Client: The target is a bacterial PIN domain-containing protein: MRLLLDTHFAFWWQTGDPRVTDEVRHLVEAAGEVLVSRVSLWELTIKAGLGKIRIDLPVFAEQVEAMGFAWLPIENAHILKLADLPAFDDHRDPFDRLLVTQSLSEPLILLTVDRKLARYGSTIRVI

The starting design is an 89-residue minibinder: SKLQLGKALLILFEELLDYFKDLLVDGRAELAEKRAERKESGGTPEAVEGVAGAENRVALTKKFIAQTKALIKAAKAFIAKWEPIEAAQ

The predicted pose of the binder on its target:
């Protein structure tokens, strides 16, 4: 099973946040491959520059690979999939929508805490 | 195709613009809050620094908006160029 972490979860994992439950931890540890998207790094860089989160971005980036996770780059196919993605008035976050296209295109199981994402397809796993 | 990619990029850039516009609303509210705190505190060094930080964040958000608008303009020009070329194929 190949997992894609959403941005909140990737951040919480690295900071040891208790919102990462033992059940979710076991799921991630049992996965064959766990990926963190460049989309998430991009979003975190913006939020950190705007003071919305406190994060050591170089350390975060180094820790992805150190923890045995792989980077998922942004590919043309992920961008092209946006044209096919349903539009919802109450969900327009471009970073979340790109993560969803990556999940649908690869495919990858996207682990997310955002219940709104479940509407996009069967590869979305709300935790 | 080049046209399909251009259209998809335009969608992304328009969504990014809305995202940054929402961040600007939040940033302006933060700046107003920090300015009130500076006035209430009588201008402590901490409160002055809080205002300066909020000012910098608003300025950065405005820069992101301007850059995204330029990307939208470029994407529209790219689509306009390639639409008739691909229609002729």
């Amino acid at each position: 099973m190949r997992l894609l972490l959403d941005t909140h979860f990737a951040f919480w994992w690295q900071t040891g946040d208790p919102r990462v439950t033992d059940e979710v931890r076991h799921l991630v540890e049992a996965a064959g491959e766990v990926l963190v998207s460049r989309v998430s790094l991009w979003e975190l860089t913006i939020k950190a520059g705007l003071g919305k989160i406190r994060i050591d971005l170089p350390v975060f980036a180094e820790q992805v690979e150190a923890m045995g996770f792989a980077w998922l780059p942004i590919e043309n196919a992920h961008i092209l999939k946006l044209a096919d993605l349903p539009a919802f008035d109450d969900h327009r976050d471009p970073f979340d929508r790109l993560l969803v296209t990556q999940s649908l295109s690869e495919p990858l199981i996207l682990l997310t805490v955002d219940r709104k994402l479940a509407r996009y397809g069967s590869t979305i796993r709300v935790i | 195709s080049k046209l399909q990619l251009g259209k998809a990029l335009l969608i992304l850039f328009e969504e990014l613009l809305d995202y940054f516009k929402d961040l600007l609303v939040d940033g302006r509210a933060e700046l107003a809050e920090k300015r009130a705190e500076r006035k209430e505190s009588g201008g402590t060094p901490e409160a002055v620094e809080g205002v300066a930080g909020a000012e910098n964040r608003v300025a950065l958000t405005k820069k992101f908006i301007a850059q995204t608008k330029a990307l939208i303009k470029a994407a529209k020009a790219f689509i306009a160029k390639w639409e008739p070329i691909e229609a002729a194929q």

Where do they meet?

Consultant: Binder helix 1 lies along a largely hydrophobic surface that includes target Ile79, Leu80, Leu82, Trp42, Pro94 and Phe95, and forms salt bridges with target Arg92, Arg97 and Lys52. Binder helix 2 meets target Leu50. All structures here are computed, so every effect on binding is a prediction rather than a measurement.

Client: Binder Gly50, in helix 2, has no lasting contact with the target. Does the swap G50A favour binding or disfavour it?

Consultant: Neither, the prediction suggests. Ala50 makes no lasting contact either, so its methyl group probably adds nothing to the interface. The starting design remains the template, the best design so far, on which each variant is built.

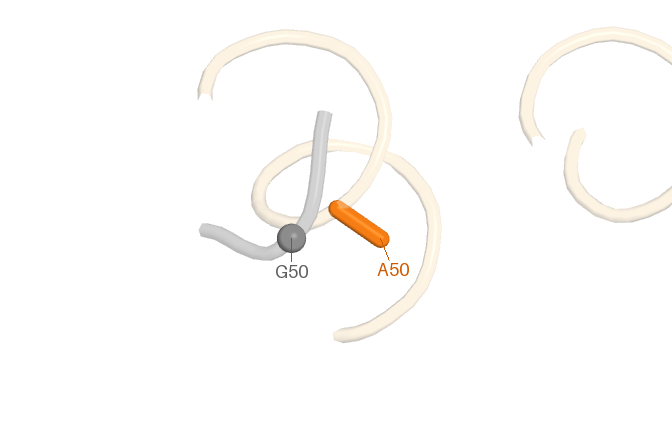
The G50A site, with no target residue near enough to draw; close-ups show old side chains in gray, new ones in orange and target residues in blue. In every panel, a dashed line is a polar contact in that particular model; the description keeps to bonds found in a majority of the models.

Client: Binder Leu12, in helix 1, rests against target Leu82 and Leu98. How does L12V fare against the template?

Consultant: It is predicted to fare far worse, and no reliable bound arrangement emerges. Valine is still hydrophobic, but probably too short to reach those leucines, and less suited to a helix.

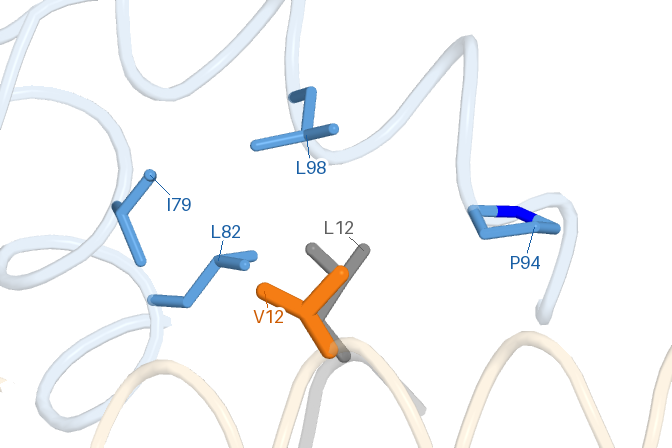
L12V with target Ile79, Leu82, Pro94 and Leu98.

Client: Binder Thr61, in helix 2, only grazes target Leu50. What's T61L likely to do to binding?

Consultant: Likely enhance it, according to the prediction. Leu61 settles against target Leu50, plausibly because its longer, nonpolar side chain closes the gap. This variant becomes the template.

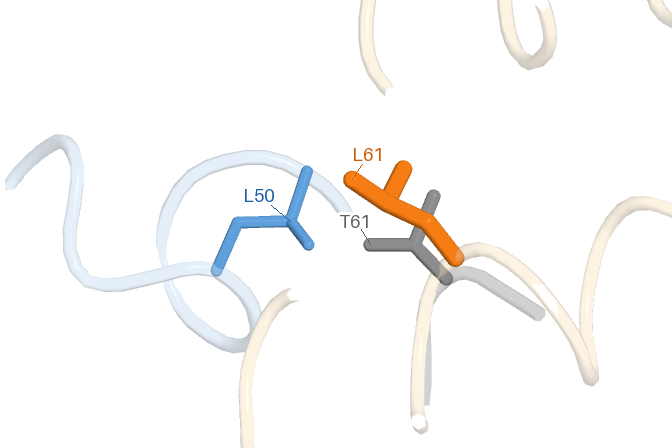
T61L with target Leu50.

Client: Binder Ala8, in helix 1, sits against target Ile79 and Leu80, and binder Arg57, in helix 2, against target Leu50. How does A8V with R57F alter recognition?

Consultant: Predicted recognition worsens sharply, and the binder cannot be placed with confidence. Valine might crowd a close fit, or phenylalanine might suit its site poorly, but this pair alone cannot separate the two.

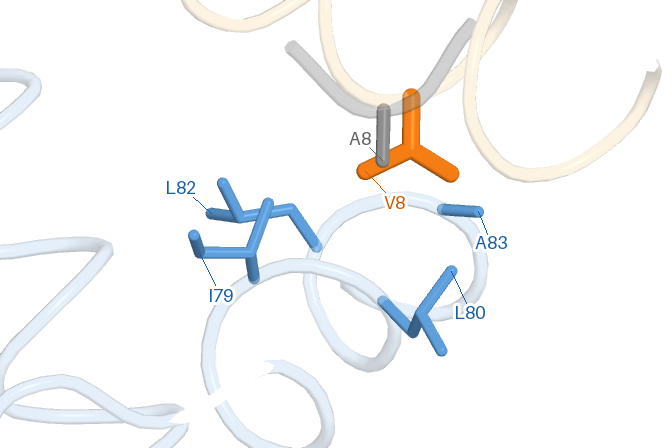
A8V with target Ile79, Leu80, Leu82 and Ala83.

Client: Would R57F alone, replacing that arginine beside target Leu50, improve on the template?

Consultant: No, a large predicted setback, again without a dependable bound structure. This swap is enough to do the damage, leaving the effect of A8V unknown. A rigid ring may be unable to lie along target Leu50 as the flexible, polar-tipped arginine does.

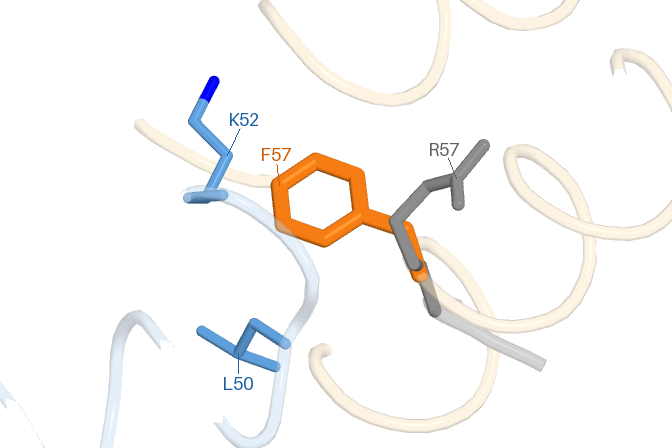
R57F with target Leu50 and Lys52.

Client: Binder Leu61 leans on target Leu50. Quick check on L61Q: gain, loss, or wash?

Consultant: A predicted loss. Gln61 still lies against target Leu50, so the contacts alone don't explain it. Perhaps holding a polar amide against a hydrophobic side chain is costly. The template keeps Leu61.

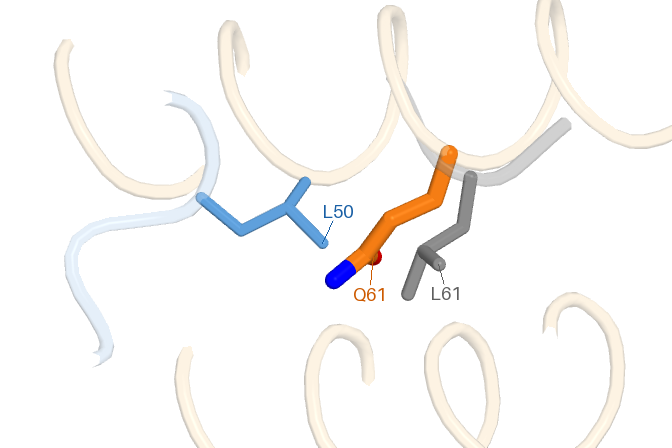
L61Q with target Leu50.

Client: In helix 1, binder Leu16 contacts target Trp42, Pro94 and Phe95, while binder Asp18 forms a salt bridge with target Arg92. Does L16S with D18Y favour binding or disfavour it?

Consultant: It strongly disfavours predicted binding, and no trustworthy complex emerges. Serine gives up hydrophobic bulk and tyrosine gives up the negative charge, so either or both could be responsible.

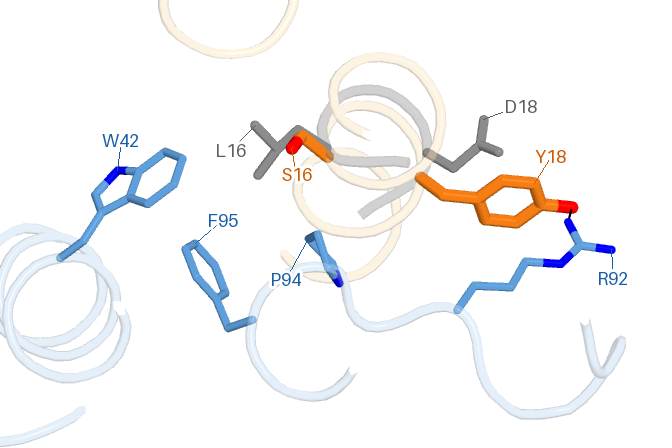
L16S and D18Y with target Trp42, Arg92, Pro94 and Phe95.

Client: Binder Tyr19, in helix 1, covers target Pro94 and Phe95. How does the Y19L variant compare with the template?

Consultant: It fares much worse in the prediction, with its placement left uncertain. Aromatic rings pair well with proline and phenylalanine, and leucine probably cannot replace that broad, flat face.

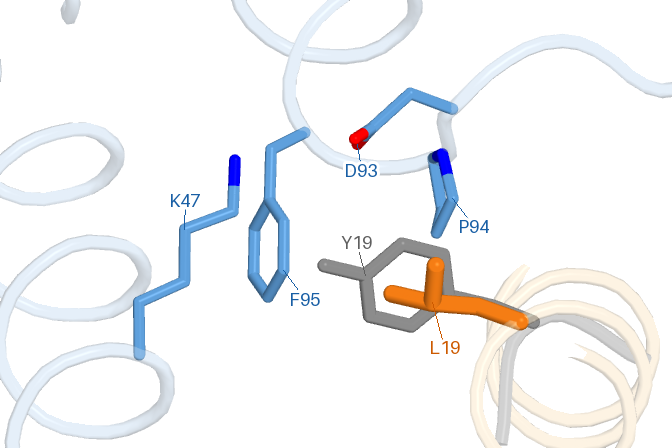
Y19L with target Lys47, Asp93, Pro94 and Phe95.

Client: Binder Leu16 meets target Trp42, Pro94 and Phe95, and binder Leu60, in helix 2, meets target Gly49 and Leu50. What are L16G and L60N together likely to do?

Consultant: They are expected to diminish binding greatly, and the model finds no convincing fit. Both remove hydrophobic surface, and glycine may also loosen helix 1, though neither swap can be blamed individually.

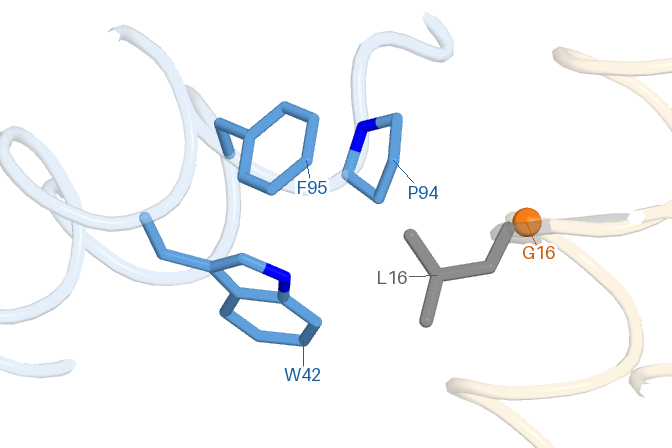
L16G, with the variant laid onto the earlier design's pose, beside target Trp42, Pro94 and Phe95.

Client: Binder Glu15, in helix 1, lies against target Arg97 and forms a salt bridge with it. How does E15L alter recognition?

Consultant: Predicted recognition improves. Leu15 gives up the salt bridge but touches target Arg92 and Pro94 as well as Arg97. Arginine has a nonpolar stem, and covering those stems and the proline ring seems worth more than the charge pair. E15L joins T61L in the template.

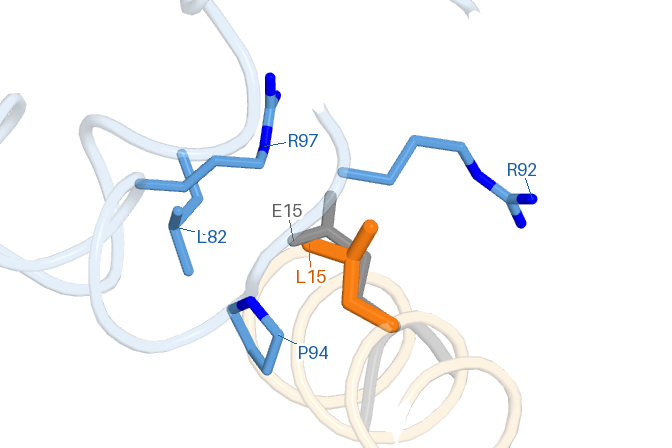
E15L with target Leu82, Arg92, Pro94 and Arg97.

Client: Binder Phe64, in helix 2, touches target Leu50. Would F64W improve our hit?

Consultant: No, it's predicted to be a lateral change. Trp64 reaches target Ile46 as well as Leu50, but binder Leu60 loses its contact with that leucine. The gain and loss may cancel, and the template stays as it is.

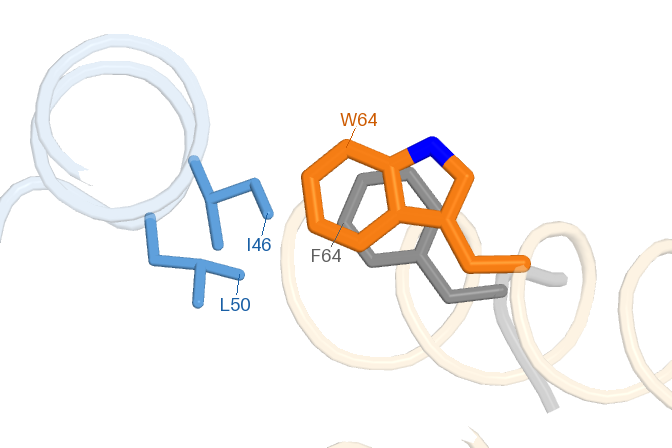
F64W with target Ile46 and Leu50.

Client: Binder Ala8 is tucked against target Ile79 and Leu80. Is A8I a gain, loss, or wash?

Consultant: A large computed loss. Ile8 keeps both contacts and adds target Asn76, but its neighbours shift. Binder Leu9 loses target Ile79, binder Ile11 moves from target Ala83 to Leu82, and binder Leu12 moves from target Leu82 to Ile79. The extra bulk appears to push helix 1 out of position.

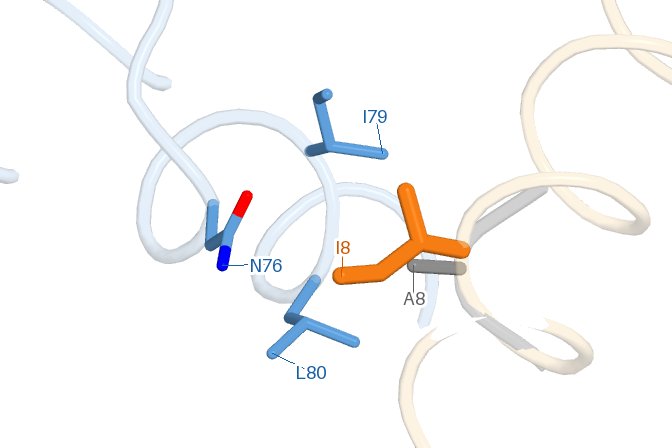
A8I, with the old binder laid onto the new pose, beside target Asn76, Ile79 and Leu80.

Client: Binder Leu16 sits among target Trp42, Pro94 and Phe95, and binder Phe64 beside target Leu50. Does L16M with F64S favour binding or disfavour it?

Consultant: It heavily disfavours it in the model. Met16 keeps target Pro94 and Phe95 but misses Trp42, and Ser64 has no stable partner. Binder Leu15 also loses target Arg92 and Pro94, and binder Leu60 loses target Leu50. Packing seems to loosen along both helices, with each swap's share unknown.

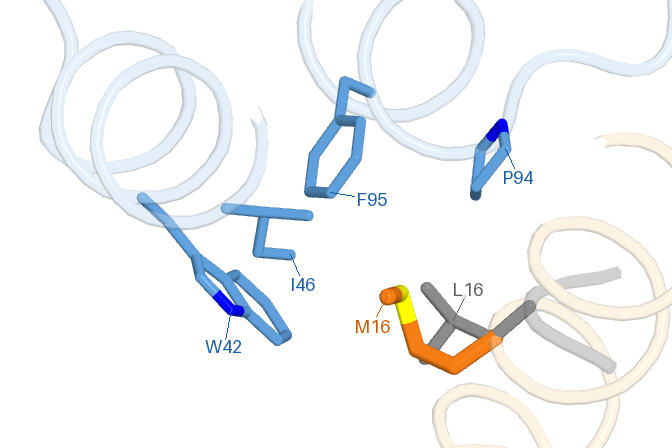
L16M with target Trp42, Ile46, Pro94 and Phe95.

Client: Binder Leu15 spans target Arg92, Pro94 and Arg97. How does L15V fare?

Consultant: Far worse, by prediction. Val15 keeps only target Pro94, and binder Leu9, Ile11 and Leu12 lose or change partners. Hydrophobicity alone seems insufficient here, as the side chain probably needs leucine's length to reach both arginines.

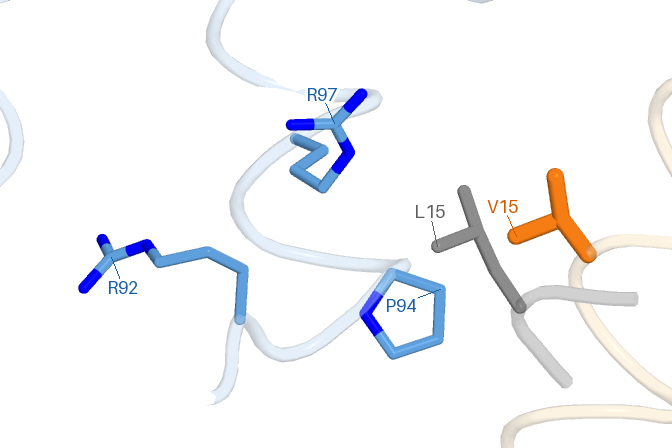
L15V with target Arg92, Pro94 and Arg97.

Client: Binder Leu23, in helix 1, just brushes target Leu50 and Lys52, while binder Phe64 rests on target Leu50. What's L23E with F64Y likely to do?

Consultant: It is predicted to enhance binding. Glu23 lies against target Lys52 and forms a salt bridge with it, while Tyr64 contacts target Ile46 instead of Leu50. The charge pair and the repositioned ring could each help, but their effects aren't separated. Both enter the template.

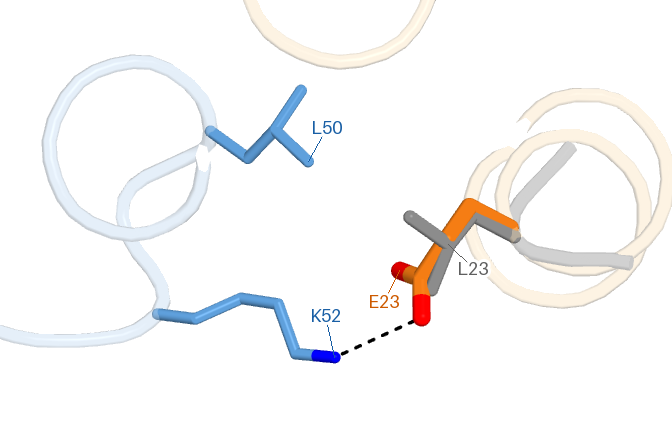
L23E with target Leu50 and Lys52.

Client: Binder Leu5, near the start of helix 1, contacts target Asn76, Ile79 and Leu80. How does L5N alter recognition?

Consultant: Modelled recognition worsens greatly. Asn5 makes a hydrogen bond to target Asn76 but loses the hydrophobic packing, and contacts rearrange at binder Ala8, Leu9, Ile11 and Leu12. One hydrogen bond apparently cannot replace the leucine that anchors this end.

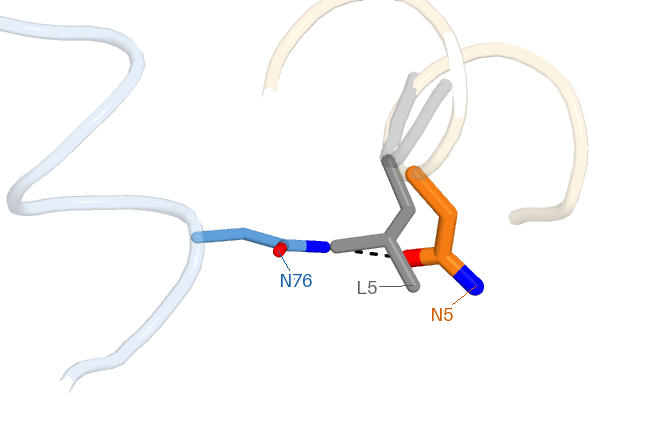
L5N, with the old binder laid onto the new pose, beside target Asn76.

Client: Binder Glu14 in helix 1 and Phe78 in helix 2 have no sustained target contact. Would E14N with F78A improve on the template?

Consultant: Yes, a predicted improvement, and both swaps are carried forward. Neither Asn14 nor Ala78 holds a contact with the target, so the interface doesn't explain it. An indirect effect on the binder's shape or charge is possible.

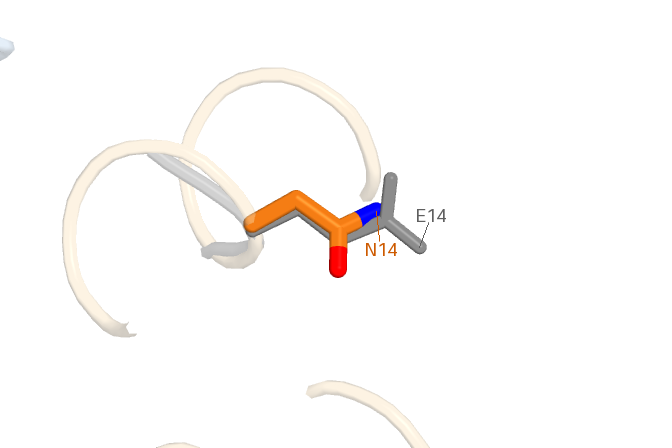
E14N, with no target residue near enough to draw.

Client: Binder Leu61 rests on target Leu50, and binder Ala78 has no regular target partner. Is L61S with A78F a gain, loss, or wash?

Consultant: A wash, as computed, so the template stands. Ser61 only skims target Leu50, and Phe78 stays off the interface. Meanwhile binder Glu23 gains contact with target Leu50, and binder Asn56 makes a hydrogen bond to the backbone of target Gly49. These may make up for the missing leucine.

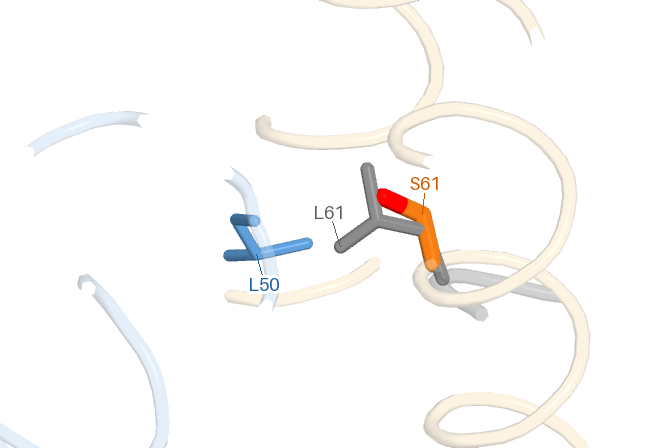
L61S with target Leu50.

Client: Which design comes out best overall?

Consultant: The one carrying E14N, E15L, L23E, T61L, F64Y and F78A. It is predicted to bind far better than the start, and its interface is modelled with confidence.

Its sequence is: SKLQLGKALLILFNLLLDYFKDELVDGRAELAEKRAERKESGGTPEAVEGVAGAENRVALLKKYIAQTKALIKAAKAAIAKWEPIEAAQ

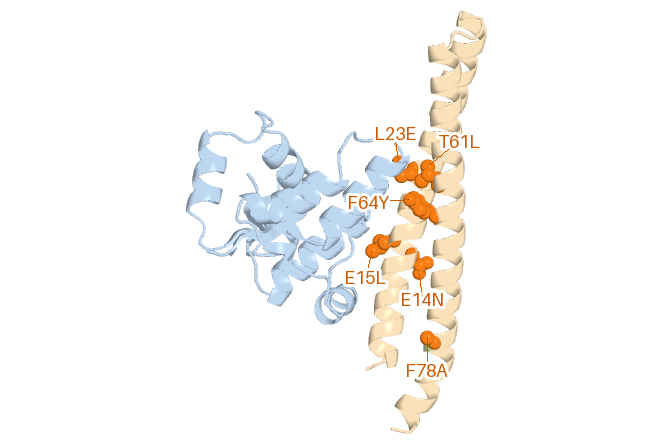
The whole final complex, with the target in pale blue, the binder in pale orange and side chains that differ from the start as orange spheres.

Client: So what does this target want from a binder?

Consultant: The predictions favour a closely fitted hydrophobic face on helix 1. Binder Leu5 and a small Ala8 cover target Ile79 and Leu80, and binder Leu12 reaches target Leu82 and Leu98. At binder position 15, leucine suits target Arg92, Pro94 and Arg97 better than glutamate or valine does. Binder Leu16 and an aromatic Tyr19 cover target Pro94 and Phe95, although the evidence for Leu16 comes only from paired swaps.

Beside that face, the best design pairs binder Asp18 with target Arg92 and binder Glu23 with target Lys52, though neither pair is tested alone. On helix 2, binder Arg57, Leu60 and Leu61 surround target Leu50, and binder Tyr64 meets target Ile46. There is some latitude here: binder position 64 accepts several aromatic rings, and position 61 prefers leucine to threonine or glutamine, yet tolerates serine in a paired variant.

The predictions argue against shortening binder Leu12 or Leu15 to valine, enlarging Ala8 to isoleucine, trading Leu5 for a small polar residue, replacing Tyr19 with leucine, or putting phenylalanine in place of Arg57. On this surface, the length and shape of a side chain appear to matter as much as its hydrophobicity.